# Side-chain swaps in a minibinder against a SnoaL-like protein

The target is a SnoaL-like domain-containing protein from Actinomycetes.

Target sequence: MSTQLTQERVLAAYEALGSGDPAVIGQYWDADMTWLAAGDGRVSGVHKGIDGFLGFMKTMGEVTGGSLAMERTGLLVGEDLAVVLTHNTAHRADDPSTTLSIDEVHYLRWRDGKIVEGKGAMFGDGTGEFSRFVG

Starting binder: SELEELLEELKKLVEETGDEEFEQLLRLFEQVAEAMKTGTPSANVDISEETLEELIKFFIDEVREFINQ

Predicted structure:
């Protein structure tokens, strides 16, 4: 029996998140998970539970008008920890000339085949840029 | 090498913390770096050496902030 975390499992978790379907998402993201969003803006801090995390994502969808694009630029997978690097772009729905272009690090702790803790942070001056973008 | 120097610096900082999460992260970076050094293929690694160095520099700063809080 193998329960070893794999690249395929990590990528599937992101695909599930993109589906928007709570039943699919719950296969990879634990109901009691936490997400720490970087910065000092209105979405920054700890989002508790899968509902809190989905609320955070819904806010990002509203702010960007669905324009958020994520390109994976790196992936490291350990036994119960994954580190995912992404390049994210977006523009404000209410002002498309206000744009976001940042490099993020997602730190994902896994337990029993599901993500129980996630943290998002940004390289360089990206935390400030993210905070200003979201407002 | 720069990668080895960065890893040594991170190791010293992480050891100072005693933090289990930082220790797990350090072990992962050490495994990835060893795979790159030996040319050993790894299904669990999809990152360039340059990007790994940037990531390690990022976490050095994170650990320093943790120590100073």
């Amino acid at each position: 029996m193998s329960t070893q975390l794999t690249q395929e499992r990590v990528l599937a978790a992101y695909e599930a998140l993109g589906s928007g379907d709570p039943a699919v998402i719950g296969q990879y993201w634990d109901a009691d998970m936490t997400w720490l969003a970087a910065g000092d803006g209105r979405v920054s801090g700890v989002h508790k539970g899968i509902d809190g995390f989905l609320g955070f994502m819904k806010t990002m969808g509203e702010v960007t008008g669905g324009s958020l694009a994520m390109e994976r630029t790196g992936l490291l997978v350990g036994e119960d920890l994954a580190v995912v690097l992404t390049h994210n772009t977006a523009h404000r729905a209410d002002d498309p000339s206000t744009t976001l272009s940042i490099d993020e690090v997602h730190y994902l702790r896994w337990r029993d085949g599901k993500i129980v803790e996630g943290k998002g942070a940004m390289f360089g001056d990206g935390t400030g840029e993210f905070s200003r973008f979201v407002g | 090498s720069e990668l080895e120097e960065l890893l040594e610096e991170l190791k010293k900082l992480v050891e100072e913390t005693g933090d289990e999460e930082f220790e797990q992260l350090l072990r992962l970076f050490e495994q990835v770096a060893e795979a790159m050094k030996t040319g050993t293929p790894s299904a669990n690694v999809d990152i360039s050496e340059e990007t790994l160095e940037e990531l390690i520099k990022f976490f050095i700063d994170e650990v320093r902030e943790f120590i100073n809080q």

All structures and binding outcomes here come from computation, not measurement.

## Alanine in place of Val32

Alanine in place of the binder's Val32 likely favors complex formation. Valine, in the second helix, rests against the target's Leu76, while alanine only grazes it. The binder's Val45 now packs there and its Leu55 loses that contact, so the smaller side chain may let the loop settle closer. This design becomes the baseline.

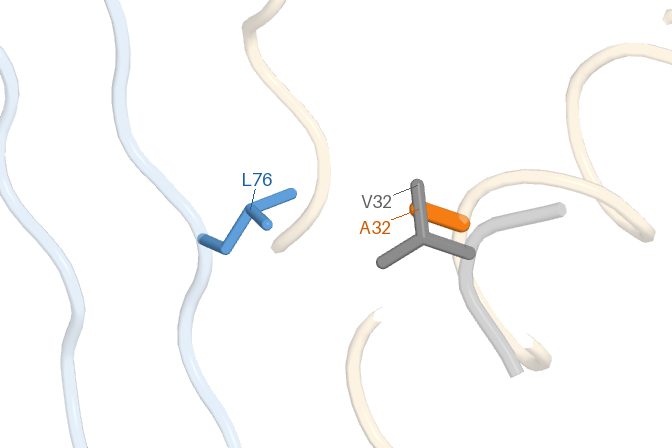
Alanine in place of Val32 beside Leu76, with the old side chain gray, the new one orange and target residues blue. The close-ups each come from a single predicted structure, whose polar contacts are dashed; some don't hold up in repeat predictions, and the text doesn't count them.

## Proline in place of Ala43, lysine in place of Asn44

Introduced together, these loop swaps have no appreciable effect on predicted binding. Position 43 brushes the target's Gln7 either way. Lys44 keeps asparagine's packing and backbone pairing with the target's Val77 and adds a hydrogen bond to the backbone of its Leu5, while the binder's Phe58 loses the target's Val105. Backbone pairing can tolerate different side chains, which may explain the tie. The baseline stays.

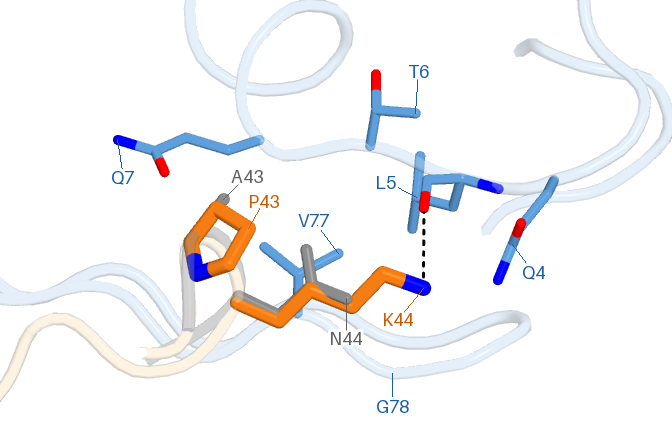
Pro43 and Lys44 with target residues including Leu5, Gln7 and Val77.

## Tyrosine in place of Phe29, phenylalanine in place of Leu55

After these swaps, the binder is predicted to hold the target more loosely than the baseline does. Tyr29 still lies against the target's Leu76. Phe55, in the third helix, keeps the target's Val83, Leu85 and Val105 and also reaches its Phe123. The added contact doesn't explain the setback, though extra bulk may fit poorly. Neither swap is kept.

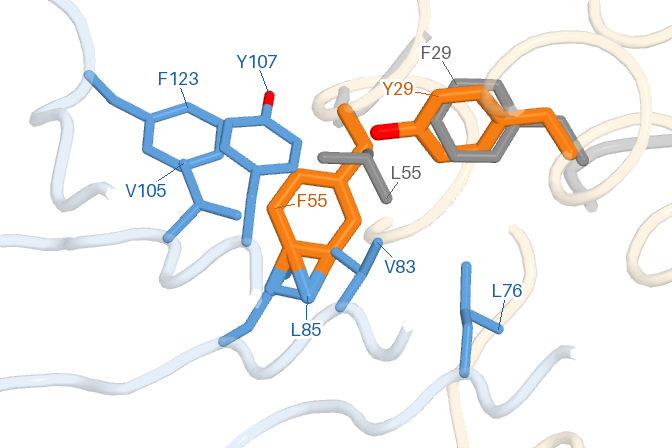
Tyr29 and Phe55 with the target's Leu76, Val83, Leu85, Val105 and Phe123.

## Tyrosine in place of Leu28, methionine in place of Ala32

Following these swaps, the target is expected to be bound far worse than by the baseline. Leu28 had packed against the target's Leu76 and Val77, with Ala32 just reaching Leu76. The variant has no reliable placement on the target, so its contacts are unknown. Crowding by two larger side chains is plausible, and both are dropped.

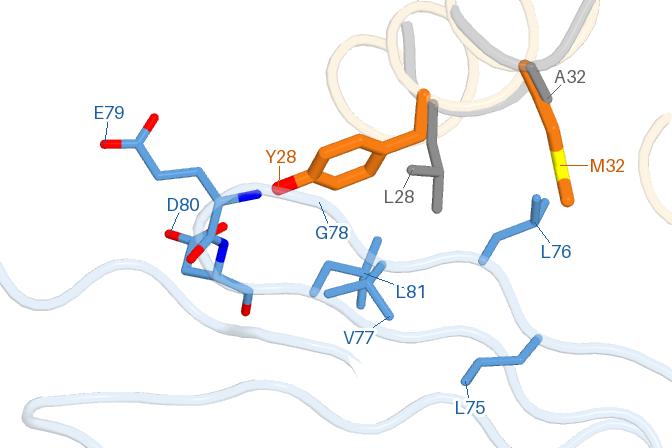
Tyr28 and Met32 laid onto the earlier design's pose, near the target's Leu76 and Val77.

## Glutamate in place of Gln24

Glutamate in place of Gln24 likely favors complex formation. Glutamine, in the second helix, hydrogen-bonds to the target's Arg109. Glutamate turns that into a salt bridge and also leans on the target's Leu81. These gains apparently outweigh having the target's negative Asp80 nearby. Glu24 joins the baseline.

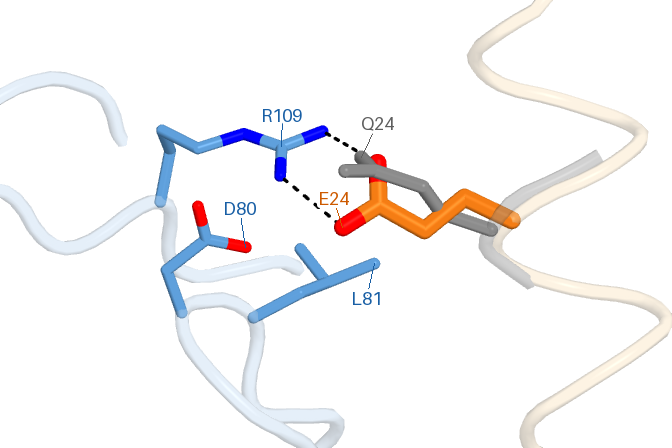
Glutamate in place of Gln24 with the target's Asp80, Leu81 and Arg109.

## Arginine in place of Glu24

Introduced into this binder, arginine in place of Glu24 impairs predicted binding. The charge relationships reverse: arginine forms a salt bridge with the target's Asp80 but faces a like charge in its Arg109, and no longer packs on its Leu81. This suggests Arg109 is the more valuable partner. Glu24 stays.

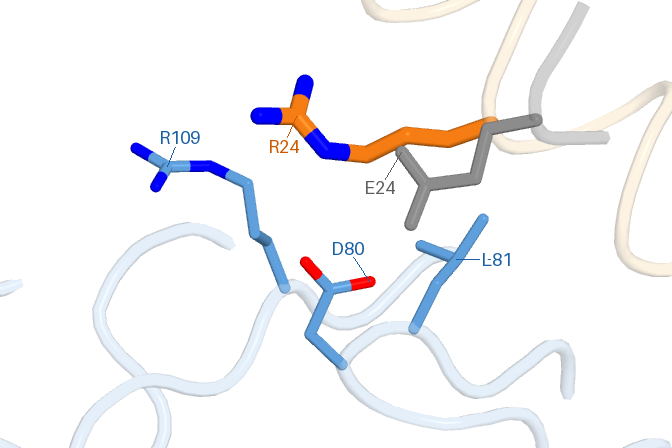
Arginine in place of Glu24 with the target's Asp80, Leu81 and Arg109.

## Arginine in place of Gln31, aspartate in place of Ser42

After these swaps, the binder is predicted to grip the target more tightly than the baseline does. Neither original residue has a lasting target contact. Arg31, in the second helix, only skims the target's Val77, and Asp42 in the loop still has no steady partner. The contacts don't explain the gain or single out either swap. Both are carried forward.

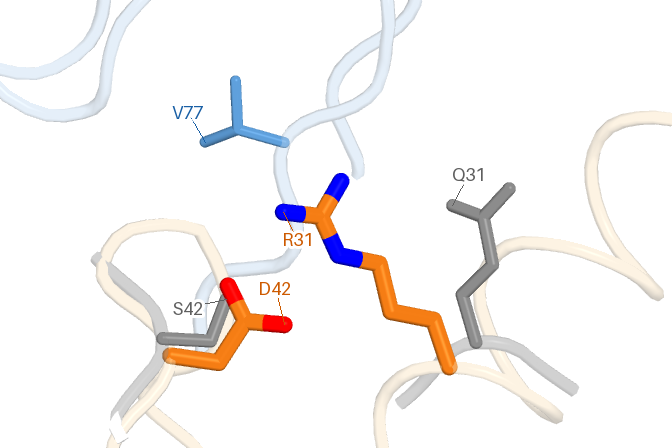
Arg31 and Asp42 with the target's Val77.

## Proline in place of Glu24, alanine in place of Arg31

Following these swaps, the target is expected to be bound far worse than by the baseline. Pro24 gives up the salt bridge with the target's Arg109 and hardly reaches its Leu81, while Ala31 loses the light touch on its Val77. The binder's Glu62 also stops hydrogen-bonding to the target's Tyr107. Proline may distort the helix too, but the two effects cannot be separated. The baseline stands.

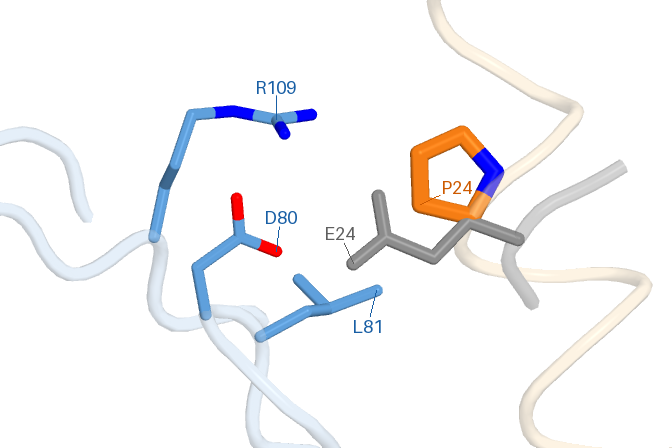
Proline in place of Glu24 with the target's Asp80, Leu81 and Arg109.

## Asparagine in place of both Leu52 and Phe59

This pair of swaps likely disfavors complex formation strongly. In the baseline, these third-helix residues make only glancing contacts, Leu52 with the target's Leu76 and Phe59 with its Tyr107. The variant yields no trustworthy pose. Small polar side chains may undermine the binder's own hydrophobic core as well as its interface. Neither is kept.

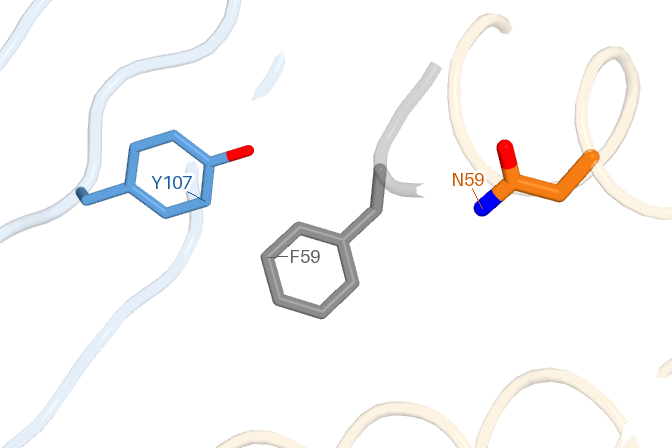
Asn59 laid onto the earlier design's pose, beside the target's Tyr107.

## Proline in place of Ala43

Introduced alone, proline in place of Ala43 has essentially no effect on predicted binding. Both residues hydrogen-bond to the target's Gln7 through their backbone, so the loop seems to accept the ring without profiting from it. The baseline keeps alanine.

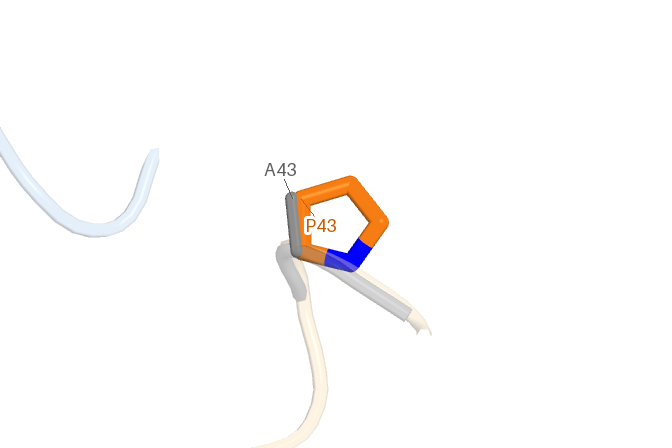
Proline in place of Ala43, with no target residue close enough to be drawn.

## Valine in place of Phe29, proline in place of Ala43

After these swaps, the binder is predicted to hold the target more tightly than the baseline does. Val29 barely reaches the target's Leu76, where phenylalanine had packed, and Pro43 preserves the backbone bond to its Gln7. The binder's Phe59 settles against the target's Tyr107, while its Leu25 leaves the target's Leu81. Since proline alone was neutral on this baseline, valine probably drives the gain, perhaps by making room near Leu76. Both swaps enter the baseline.

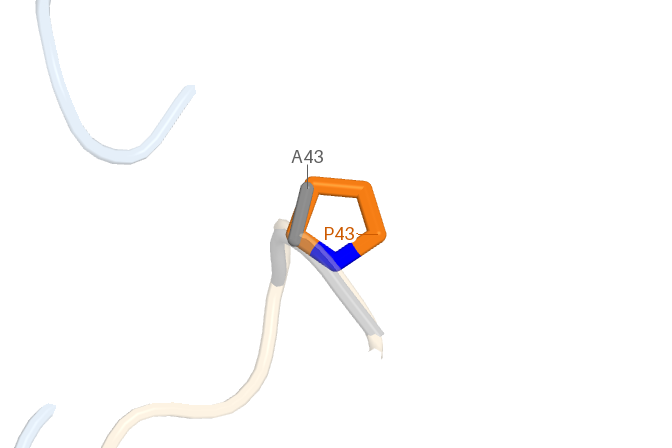
Pro43 in the design that also carries Val29, with no target residue near enough to be drawn.

## Glutamine in place of Glu62

Following this swap, the target is expected to be bound about as well as by the baseline. Glu62, in the third helix, hydrogen-bonds to the target's Tyr107, whereas glutamine finds no steady partner. That bond therefore seems to contribute little. The baseline retains Glu62.

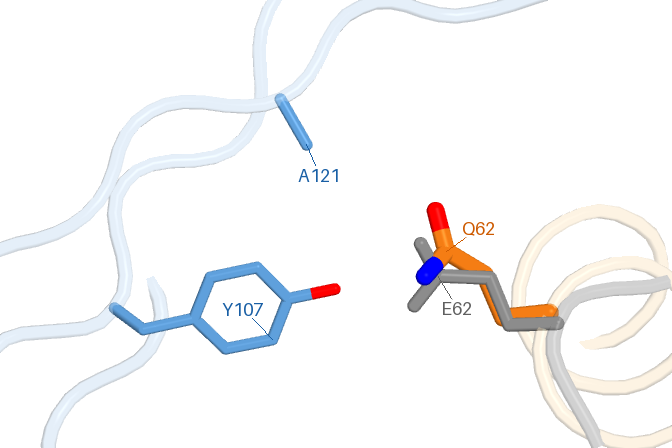
Glutamine in place of Glu62 with the target's Tyr107 and Ala121.

## Tryptophan in place of Glu24, glutamine in place of Ile47

Together, these swaps likely disfavor complex formation by a wide margin. Glu24 had paired with the target's Arg109, and Ile47 in the loop had packed on its Gly74 and Leu76. The variant cannot be placed with confidence. Losing a charge pair or putting a polar group on a hydrophobic patch could each be responsible. Both are discarded.

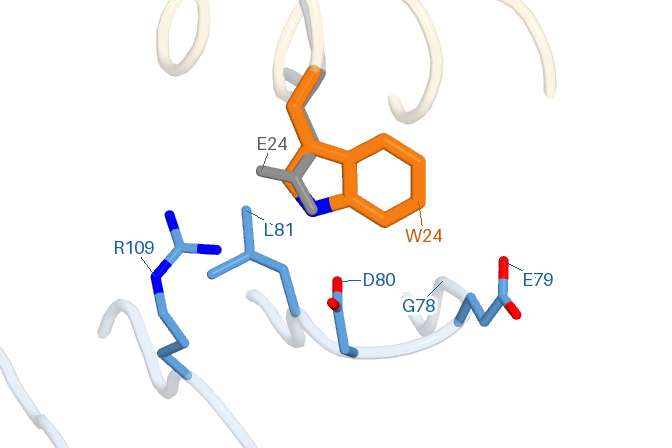
Trp24 with target residues including Asp80, Leu81 and Arg109.

## Lysine in place of Leu55

Introduced into this binder, lysine in place of Leu55 severely impairs predicted binding. Like leucine, it packs on the target's Leu85, and it adds contact with the target's Phe123 and a salt bridge to its Asp103. However, the binder's Ile47 loses the target's Leu76, its Phe59 loses the target's Tyr107, and its Glu21 and Glu54 end up near like charges. A salt bridge apparently cannot repay the disruption of this hydrophobic patch. Leu55 stays.

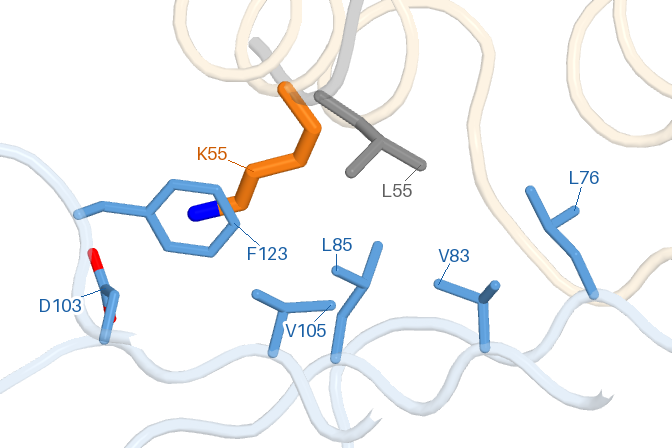
Lysine in place of Leu55 with target residues including Leu85, Asp103 and Phe123.

## Aspartate in place of Glu54, leucine in place of Phe59

After these swaps, the binder is predicted to hold the target about as tightly as the baseline does. Position 54 grazes the target's Phe123 either way, and Leu59 makes lighter contact with its Tyr107 than phenylalanine does. New packing of the binder's Leu25 and Ile47 on the target's Leu81 and Leu85, respectively, may compensate. The baseline is unchanged.

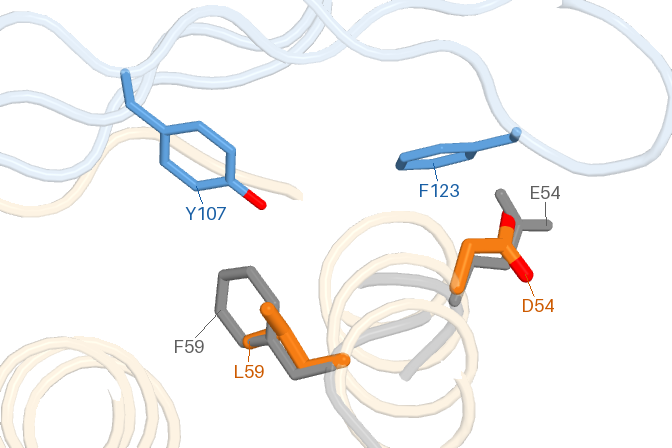
Asp54 and Leu59 with the target's Tyr107 and Phe123.

## Aspartate in place of Glu54, leucine in place of Phe58

Following these swaps, the target is expected to be bound roughly as well as by the baseline. Leu58 covers the target's Val105 and Phe123 as phenylalanine does, and Asp54 presses closer to Phe123 than glutamate. An aromatic ring seems unnecessary at position 58. Neither swap is adopted.

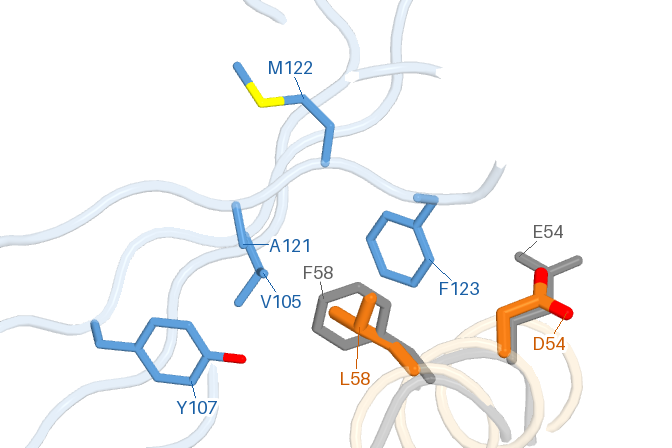
Asp54 and Leu58 with target residues including Val105 and Phe123.

## The final design

The best design carries Glu24, Val29, Arg31, Ala32, Asp42 and Pro43. It is predicted to bind far better than the starting binder, with a confidently modelled interface.

Final sequence: SELEELLEELKKLVEETGDEEFEELLRLVERAAEAMKTGTPDPNVDISEETLEELIKFFIDEVREFINQ

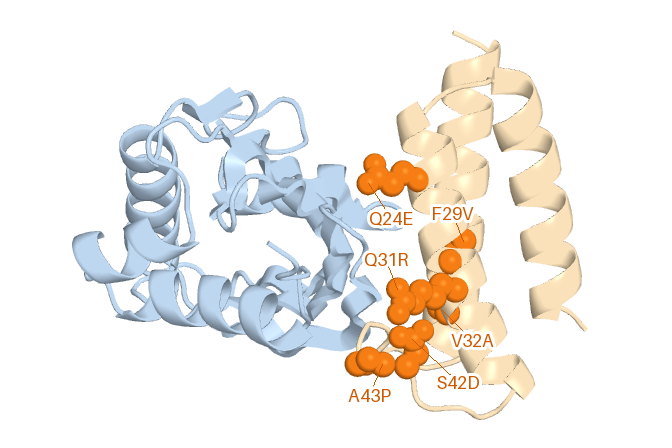
The final complex, with the target pale blue, the binder pale orange and side chains that differ from the start as orange spheres.

## What this target wants from a binder

The predictions favor hydrophobic coverage of the target's strands. The binder's Val45 and Ile47 cover the target's Leu76, Leu28 meets Leu81, Leu55 meets Leu85, Leu25 and Phe59 meet Tyr107, and Phe58 meets Val105 and Phe123. Leucine appears tolerated at 58 or 59, each tested alongside Asp54. Smaller side chains are favored at binder positions 29 and 32, beside the target's Leu76.

The modelled loop anchors through its backbone, with the binder's Asn44 and Asp46 pairing with the target's Val77 and Leu75. Asp46 also forms a salt bridge with the target's Arg72. At binder position 24, the predictions favor glutamate facing the target's Arg109. Arg31 and Asp42 help as a pair for unclear reasons, while Glu62's hydrogen bond looks dispensable.

The predictions argue against arginine at 24 and lysine at 55, even though each makes a salt bridge. On the less certain evidence of paired swaps, they also discourage extra bulk at 28, 29, 32 and 55, proline or tryptophan at 24, and polar replacements at 47, 52 and 59.